# Designing a minibinder for a Roseovarius LprI-like protein

The target is a lysozyme inhibitor LprI-like N-terminal domain-containing protein from Roseovarius.

Target sequence: MTRFTLFLALTFGLATAAPADTIETEVQRVDEIVAMYLDAAMKFAHEIDTITGETTAVPALEASQTAWLAYRDAQCAFLATTFAGDPGTDMAVGACKMNLGEDRARELAKFIR

Starting binder: NEELEELLEELEEIQEELSEEYDGIYKEFQELKKELKEDDGENAEEIKEEISELKAELLDISMEKNFVDVSMKLVKMEMKDKEKAENKEEQEQ

Backbone model:
């Protein structure tokens, strides 16, 4: 029944976000969340390799995260160019990084249910 | 923030229980691996099947332990955010 207890902890929701002062602060918060989920997924990957005796899960996750970060930066860099130098560019880039980071955290969360 | 501290304590207790369960199963897993190595092949398929079942269980518990770990980190992040908001309000007064 410990798995049901874990579900109850999930449902409490840590939904109270502090007010954000800047877009850079919000991006940093999302980056920290992605890092938390990556660390958890990496522990799982290490466990897979330990139990199977192989050296494949950890490098695969590392490559996946490296590719994701490159994708995020490239996609948000392209978005920046569509603003043609307008003053809203920094906000749009920050929102882009936040949205992609939230999506990444959800994907990584699949390995810690 | 007594509610967050209570939640953190509950999560720590759950993590300890999961670690104890993991350690017990891991010892059994290691014993079966040793038994397979010493087997002359007559029972190898049965032993391999038991090992496979324990591997799945260990990975499931590992996923649960990782979820609890992230949950604890998120609670600590929320506690830190509330402390910053309180300090900022005191400075602005």
């Amino acid at each position: 029944m410990t798995r049901f207890t874990l579900f109850l902890a999930l449902t409490f929701g840590l939904a109270t976000a502090a007010p954000a002062d800047t877009i850079e602060t919000e991006v940093q918060r999302v980056d920290e969340i992605v890092a938390m989920y990556l660390d958890a997924a990496m522990k799982f990957a290490h466990e897979i390799d330990t139990i199977t005796g192989e050296t494949t899960a950890v490098p695969a996750l590392e490559a996946s995260q490296t590719a994701w970060l490159a994708y995020r930066d490239a996609q948000c860099a392209f978005l920046a160019t569509t603003f043609a130098g307008d003053p809203g560019t920094d906000m749009a880039v920050g929102a882009c990084k936040m949205n992609l980071g939230e999506d990444r955290a959800r994907e990584l969360a699949k390995f810690i249910r | 923030n007594e509610e967050l501290e209570e939640l953190l304590e509950e999560l720590e207790e759950i993590q300890e229980e999961l670690s104890e369960e993991y350690d017990g199963i891991y010892k059994e897993f290691q014993e079966l691996k040793k038994e397979l190595k010493e087997d002359d092949g007559e029972n190898a398929e049965e032993i391999k099947e038991e090992i496979s079942e324990l591997k799945a269980e260990l990975l499931d518990i590992s996923m649960e332990k990782n979820f609890v770990d992230v949950s604890m980190k998120l609670v600590k992040m929320e506690m830190k955010d509330k402390e910053k908001a309180e300090n900022k309000e005191e400075q602005e007064q």

Every structure and binding effect here is computed rather than measured.

## 1. K80R

Could K80R, in the binder's second helix, boost binding? Yes, it is predicted to. K80 has no stable partner, whereas arginine forms a salt bridge with the target's E32, perhaps thanks to its longer reach. The binder's M77 also settles against E32. This variant becomes the reference.

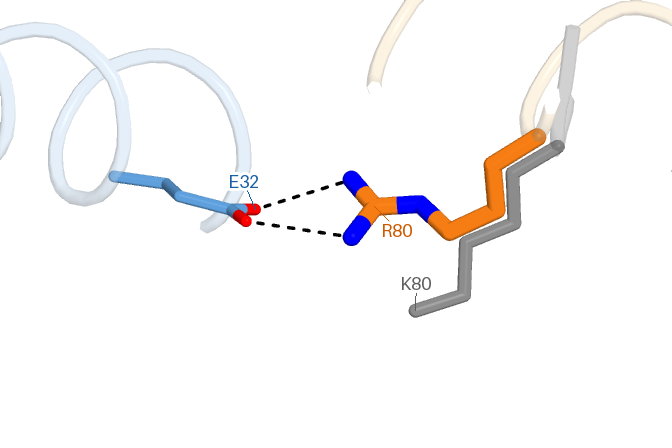
K80R beside E32, with the old side chain gray, the new one orange and target residues blue. These views use one predicted model apiece and draw its polar contacts as dashes; the text counts only contacts that most of the models share.

## 2. S71M+L74S

Is S71M+L74S affinity-enhancing, reducing or neutral? Reducing, by prediction. In helix 2, methionine at 71 finds no lasting partner, while serine at 74 gives up leucine's contact with the target's L10 and only grazes M36. Lost hydrophobic bulk at 74 is a plausible cause, though the mutations are not tested apart.

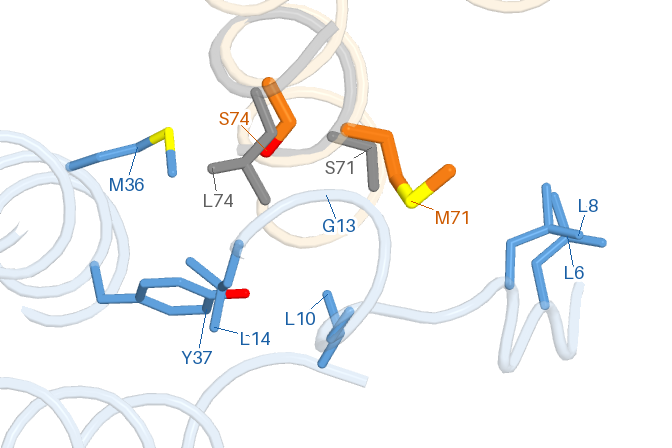
S71M+L74S with target residues including L6, L10 and M36.

## 3. K88E

Does K88E bind more strongly than the reference? No, predicted binding is about the same. Reversing this charge late in helix 2 removes a salt bridge with the target's D21, which apparently contributes little. The reference keeps K88.

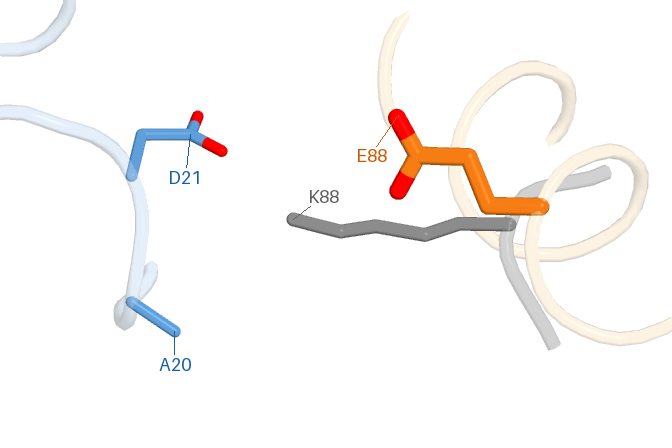
K88E near the target's A20 and D21.

## 4. Y22F+K55R

Is Y22F+K55R worth pursuing? No, it is expected to bind worse. Without its hydroxyl, the ring at 22 in helix 1 cannot hydrogen-bond to the target's E47 and hardly reaches it. In helix 2, R55 leans on the target's I51 just as lysine does, so the missing hydrogen bond is the likelier culprit.

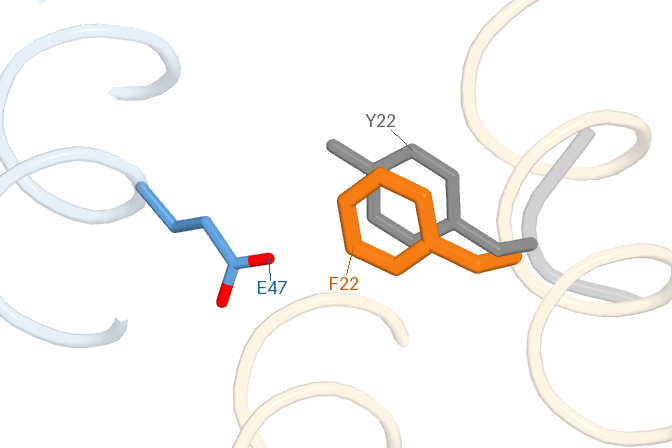
Y22F beside the target's E47.

## 5. S62R+F67H

Does S62R+F67H help or hurt? It helps predicted binding greatly. Midway along helix 2, S62 only brushes the target's F44 and E47. Arginine lies along K43, F44 and E47 and forms a salt bridge with E47.

Histidine at 67 keeps phenylalanine's contacts with the target's F7 and I112, adds L8, L10 and R113, and hydrogen-bonds to the backbones of L8 and R113, which a phenyl ring cannot do. The binder's M63 also gains a backbone hydrogen bond with R113. Either mutation could drive the gain, and both join the reference.

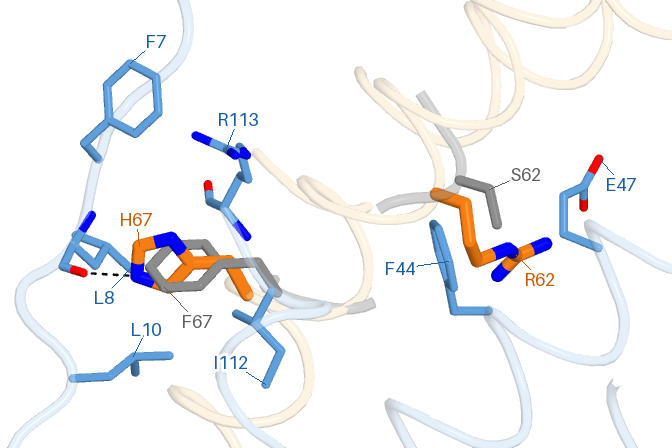
S62R+F67H with the target's F7, L8, L10, F44, E47, I112 and R113.

## 6. K55L+M77D

How does K55L+M77D rate: helpful, harmful or neutral? Very harmful in the prediction, which yields no reliable bound arrangement. In the reference, these helix 2 residues both engage the target: K55 hydrogen-bonds to the backbone of I51, and M77 covers R29, E32, I33 and M36. Leucine's side chain cannot donate that bond, and aspartate would put a negative charge near E32. Either could be responsible.

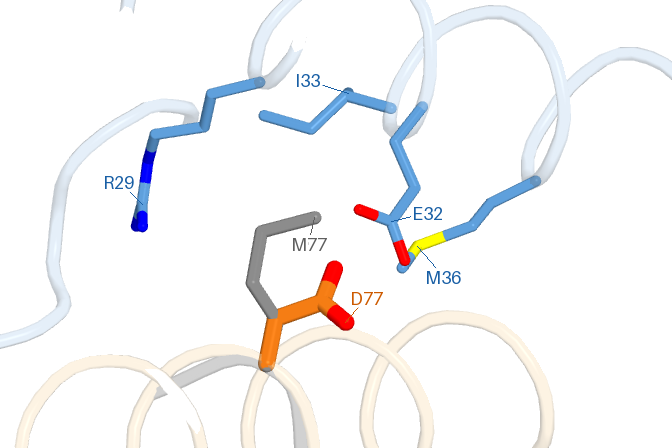
M77D, overlaid on the reference pose, with the target's R29, E32, I33 and M36.

## 7. E45A

Could E45A strengthen binding? No, it likely stays level. Neither glutamate nor alanine at this helix 2 position makes lasting contact with the target, so the reference is unchanged.

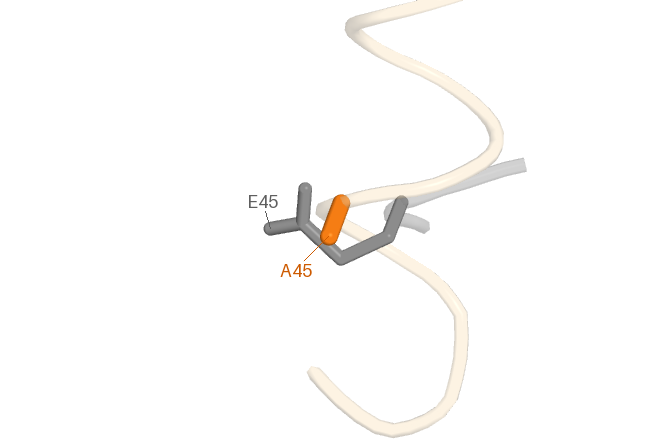
E45A, with no target residue close enough to draw.

## 8. V70T

Does V70T enhance affinity, reduce it or leave it alone? It sharply reduces predicted affinity. In helix 2, V70 nestles against the target's Y37 and I112, but threonine keeps only Y37. The binder's R62 also loses F44, and M63 loses its backbone bond to R113. The two side chains are similar in size, suggesting that this greasy spot tolerates a hydroxyl poorly.

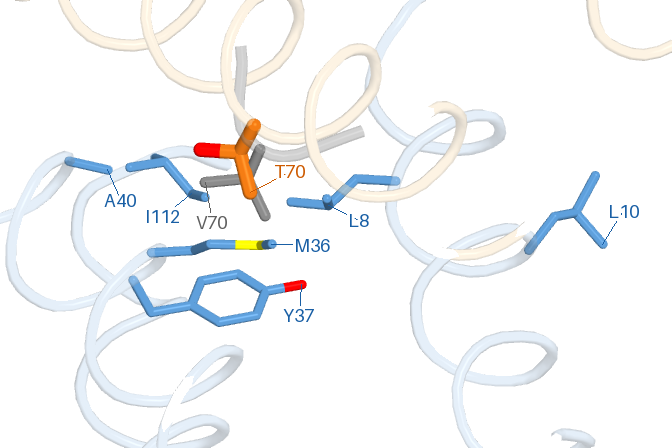
V70T among target residues including Y37, A40 and I112.

## 9. D60N

Does D60N bring stronger binding? No, it roughly matches the reference in the prediction. This helix 2 aspartate merely skims the target's R3, and asparagine merely skims R113, so neutralising the charge seems to cost little here. D60 stays.

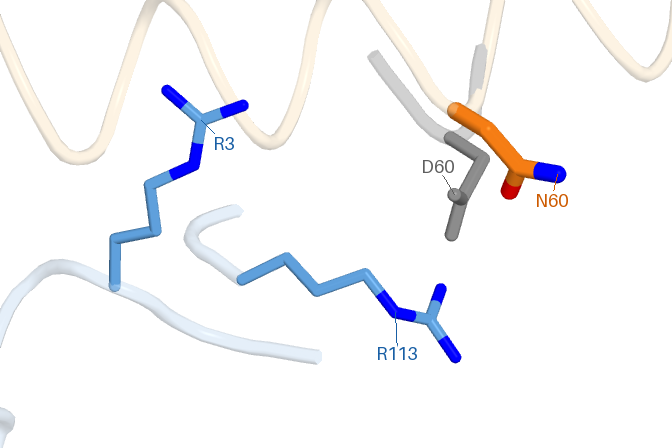
D60N with the target's R3 and R113.

## 10. L59R+D69Q

Is L59R+D69Q worth taking further? No, it is predicted to bind far worse, with no trustworthy placement on the target. In the reference's second helix, L59 sits among the target's F44, E47, I48 and I51, and D69 forms a salt bridge with K43. Arginine would push a charge into a mostly hydrophobic patch, while glutamine gives up the ion pair. Their shares of the damage are unknown.

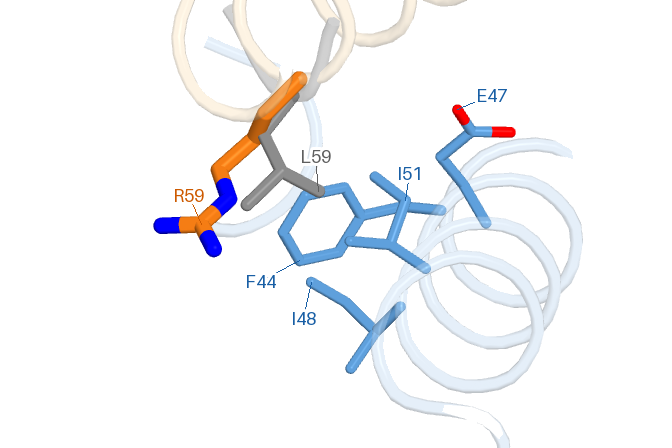
L59R with the target's F44, E47, I48 and I51.

## 11. K73R

Does K73R help or hurt? It hurts predicted binding badly. At this helix 2 position, both residues touch the target's M36 and form a salt bridge with D39, so local contacts do not explain the drop. Further off, the binder's R62 loses K43 and M63 loses its backbone bond to R113, hinting that the bulkier group disturbs the helix's fit.

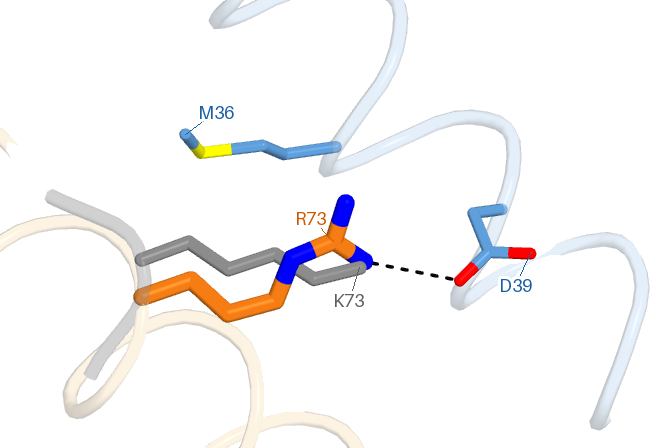
K73R beside the target's M36 and D39.

## 12. E21M+M63R

How does E21M+M63R rate? As very harmful to predicted binding. In helix 1, E21M removes a salt bridge with the target's R3. In helix 2, M63R keeps F44 and I112 but loses F111 and R113, including the backbone bond, and the binder's H67 loses its own bond to R113. A charged side chain probably suits this hydrophobic niche poorly, although E21M may contribute.

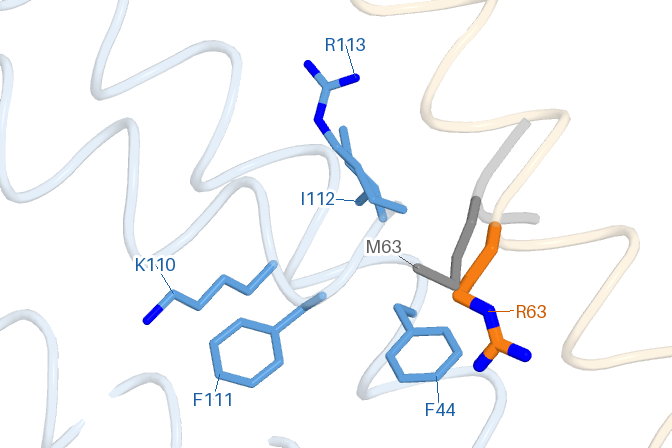
M63R with the target's F44, K110, F111, I112 and R113.

## 13. L74K+D81E

Could L74K+D81E boost binding? No, it likely weakens it. In helix 2, lysine at 74 keeps leucine's contact with the target's M36 and adds a hydrogen bond to Y37. Glutamate at 81, however, loses aspartate's salt bridge with R29 and its contact with A18. That loss, or a charge beside nonpolar M36, may outweigh the new bond.

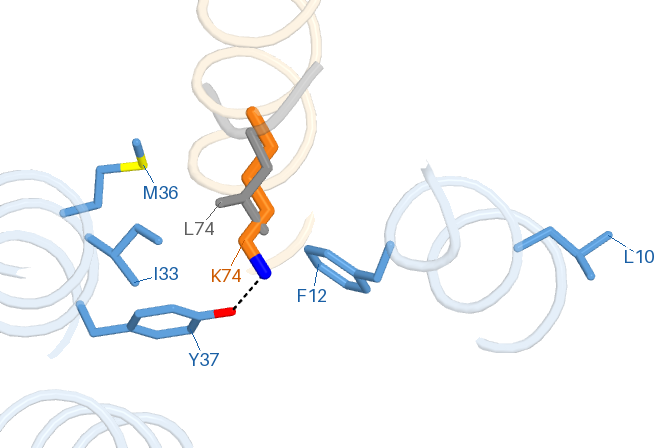
L74K with target residues including I33, M36 and Y37.

## 14. E64R+L74F

Is E64R+L74F affinity-enhancing, reducing or neutral? Enhancing, by prediction. In helix 2, phenylalanine at 74 spreads across the target's I33, M36 and Y37, where leucine reaches only M36. Position 64 trades a salt bridge with R3 for contact with R113.

The pose shifts too: the binder's N66 gains a hydrogen bond to the backbone of F111, M77 leaves I33 and M36, and E21 leaves R3. Better hydrophobic coverage at 74 would fit the serine and lysine results, but no trial isolates it. Both mutations enter the reference.

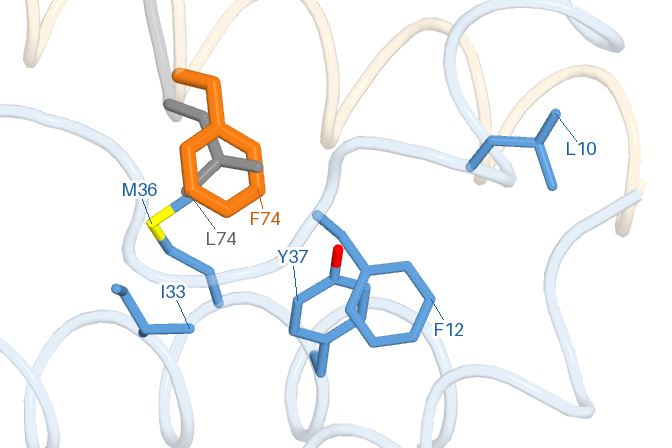
L74F with target residues including I33, M36 and Y37.

## 15. N66S+M77E

Does N66S+M77E outdo the reference? No, predicted binding collapses, and the model cannot settle on a complex. In the reference's second helix, N66 hydrogen-bonds to the backbones of the target's A40 and F111, a span serine is probably too short for. M77 rests against R29 and E32, and glutamate could repel the latter. Both acidic replacements at 77 fare badly, though each comes with another mutation.

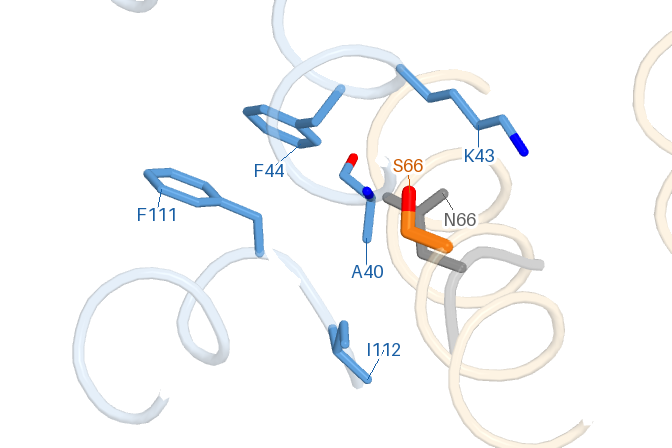
N66S, overlaid on the reference pose, with the target's A40, K43, F44, F111 and I112.

## 16. Y22L+D69A

Is Y22L+D69A worth pursuing? No, it is expected to bind worse. Leucine at 22 in helix 1 loses the target's E47 altogether, and alanine at 69 in helix 2 drops the salt bridge with K43. Both polar links may matter, but this pairing cannot separate them.

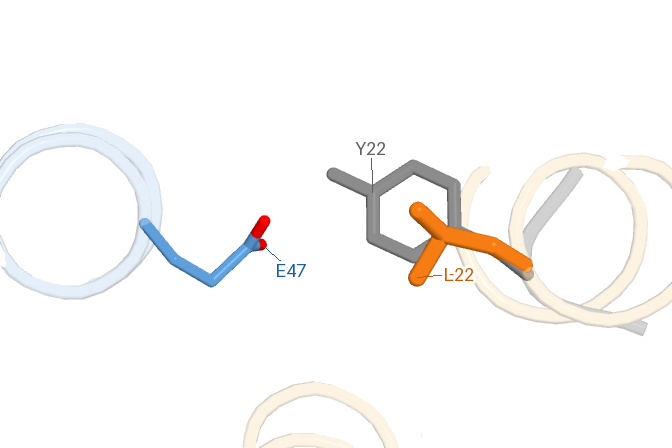
Y22L near the target's E47.

## What this target wants

The best design comes from trial 14 and carries S62R, E64R, F67H, L74F and K80R. It is predicted to bind far better than the starting binder, with a confidently modelled interface.

Final binder: NEELEELLEELEEIQEELSEEYDGIYKEFQELKKELKEDDGENAEEIKEEISELKAELLDIRMRKNHVDVSMKFVKMEMRDKEKAENKEEQEQ

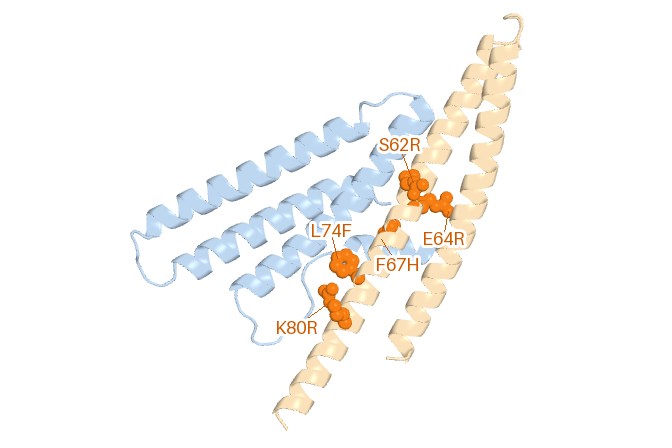
The final complex, with the target pale blue, the binder pale orange and side chains that differ from the start as orange spheres.

The predictions favor a long second helix that lays nonpolar side chains along the target: L59 against F44, I48 and I51, M63 against F44, F111 and I112, V70 against Y37 and I112, and a large ring at 74 over I33, M36 and Y37. They also favor keeping methionine at 77.

Around that core, the favored design offers hydrogen bonds to the target's backbone from N66 and H67. The binder's Y22 and R62 both engage E47, while D69, K73, R80 and D81 pair with the target's K43, D39, E32 and R29, respectively.

The predictions argue against polar or charged replacements at 59, 63, 70, 74 and 77, and against losing the hydroxyl at 22, though of these only position 70 is tested alone. Even conservative swaps deserve caution: arginine is favored over lysine at 80 but strongly disfavored at 73. The substitutions tried at 45, 60 and 88 make little predicted difference.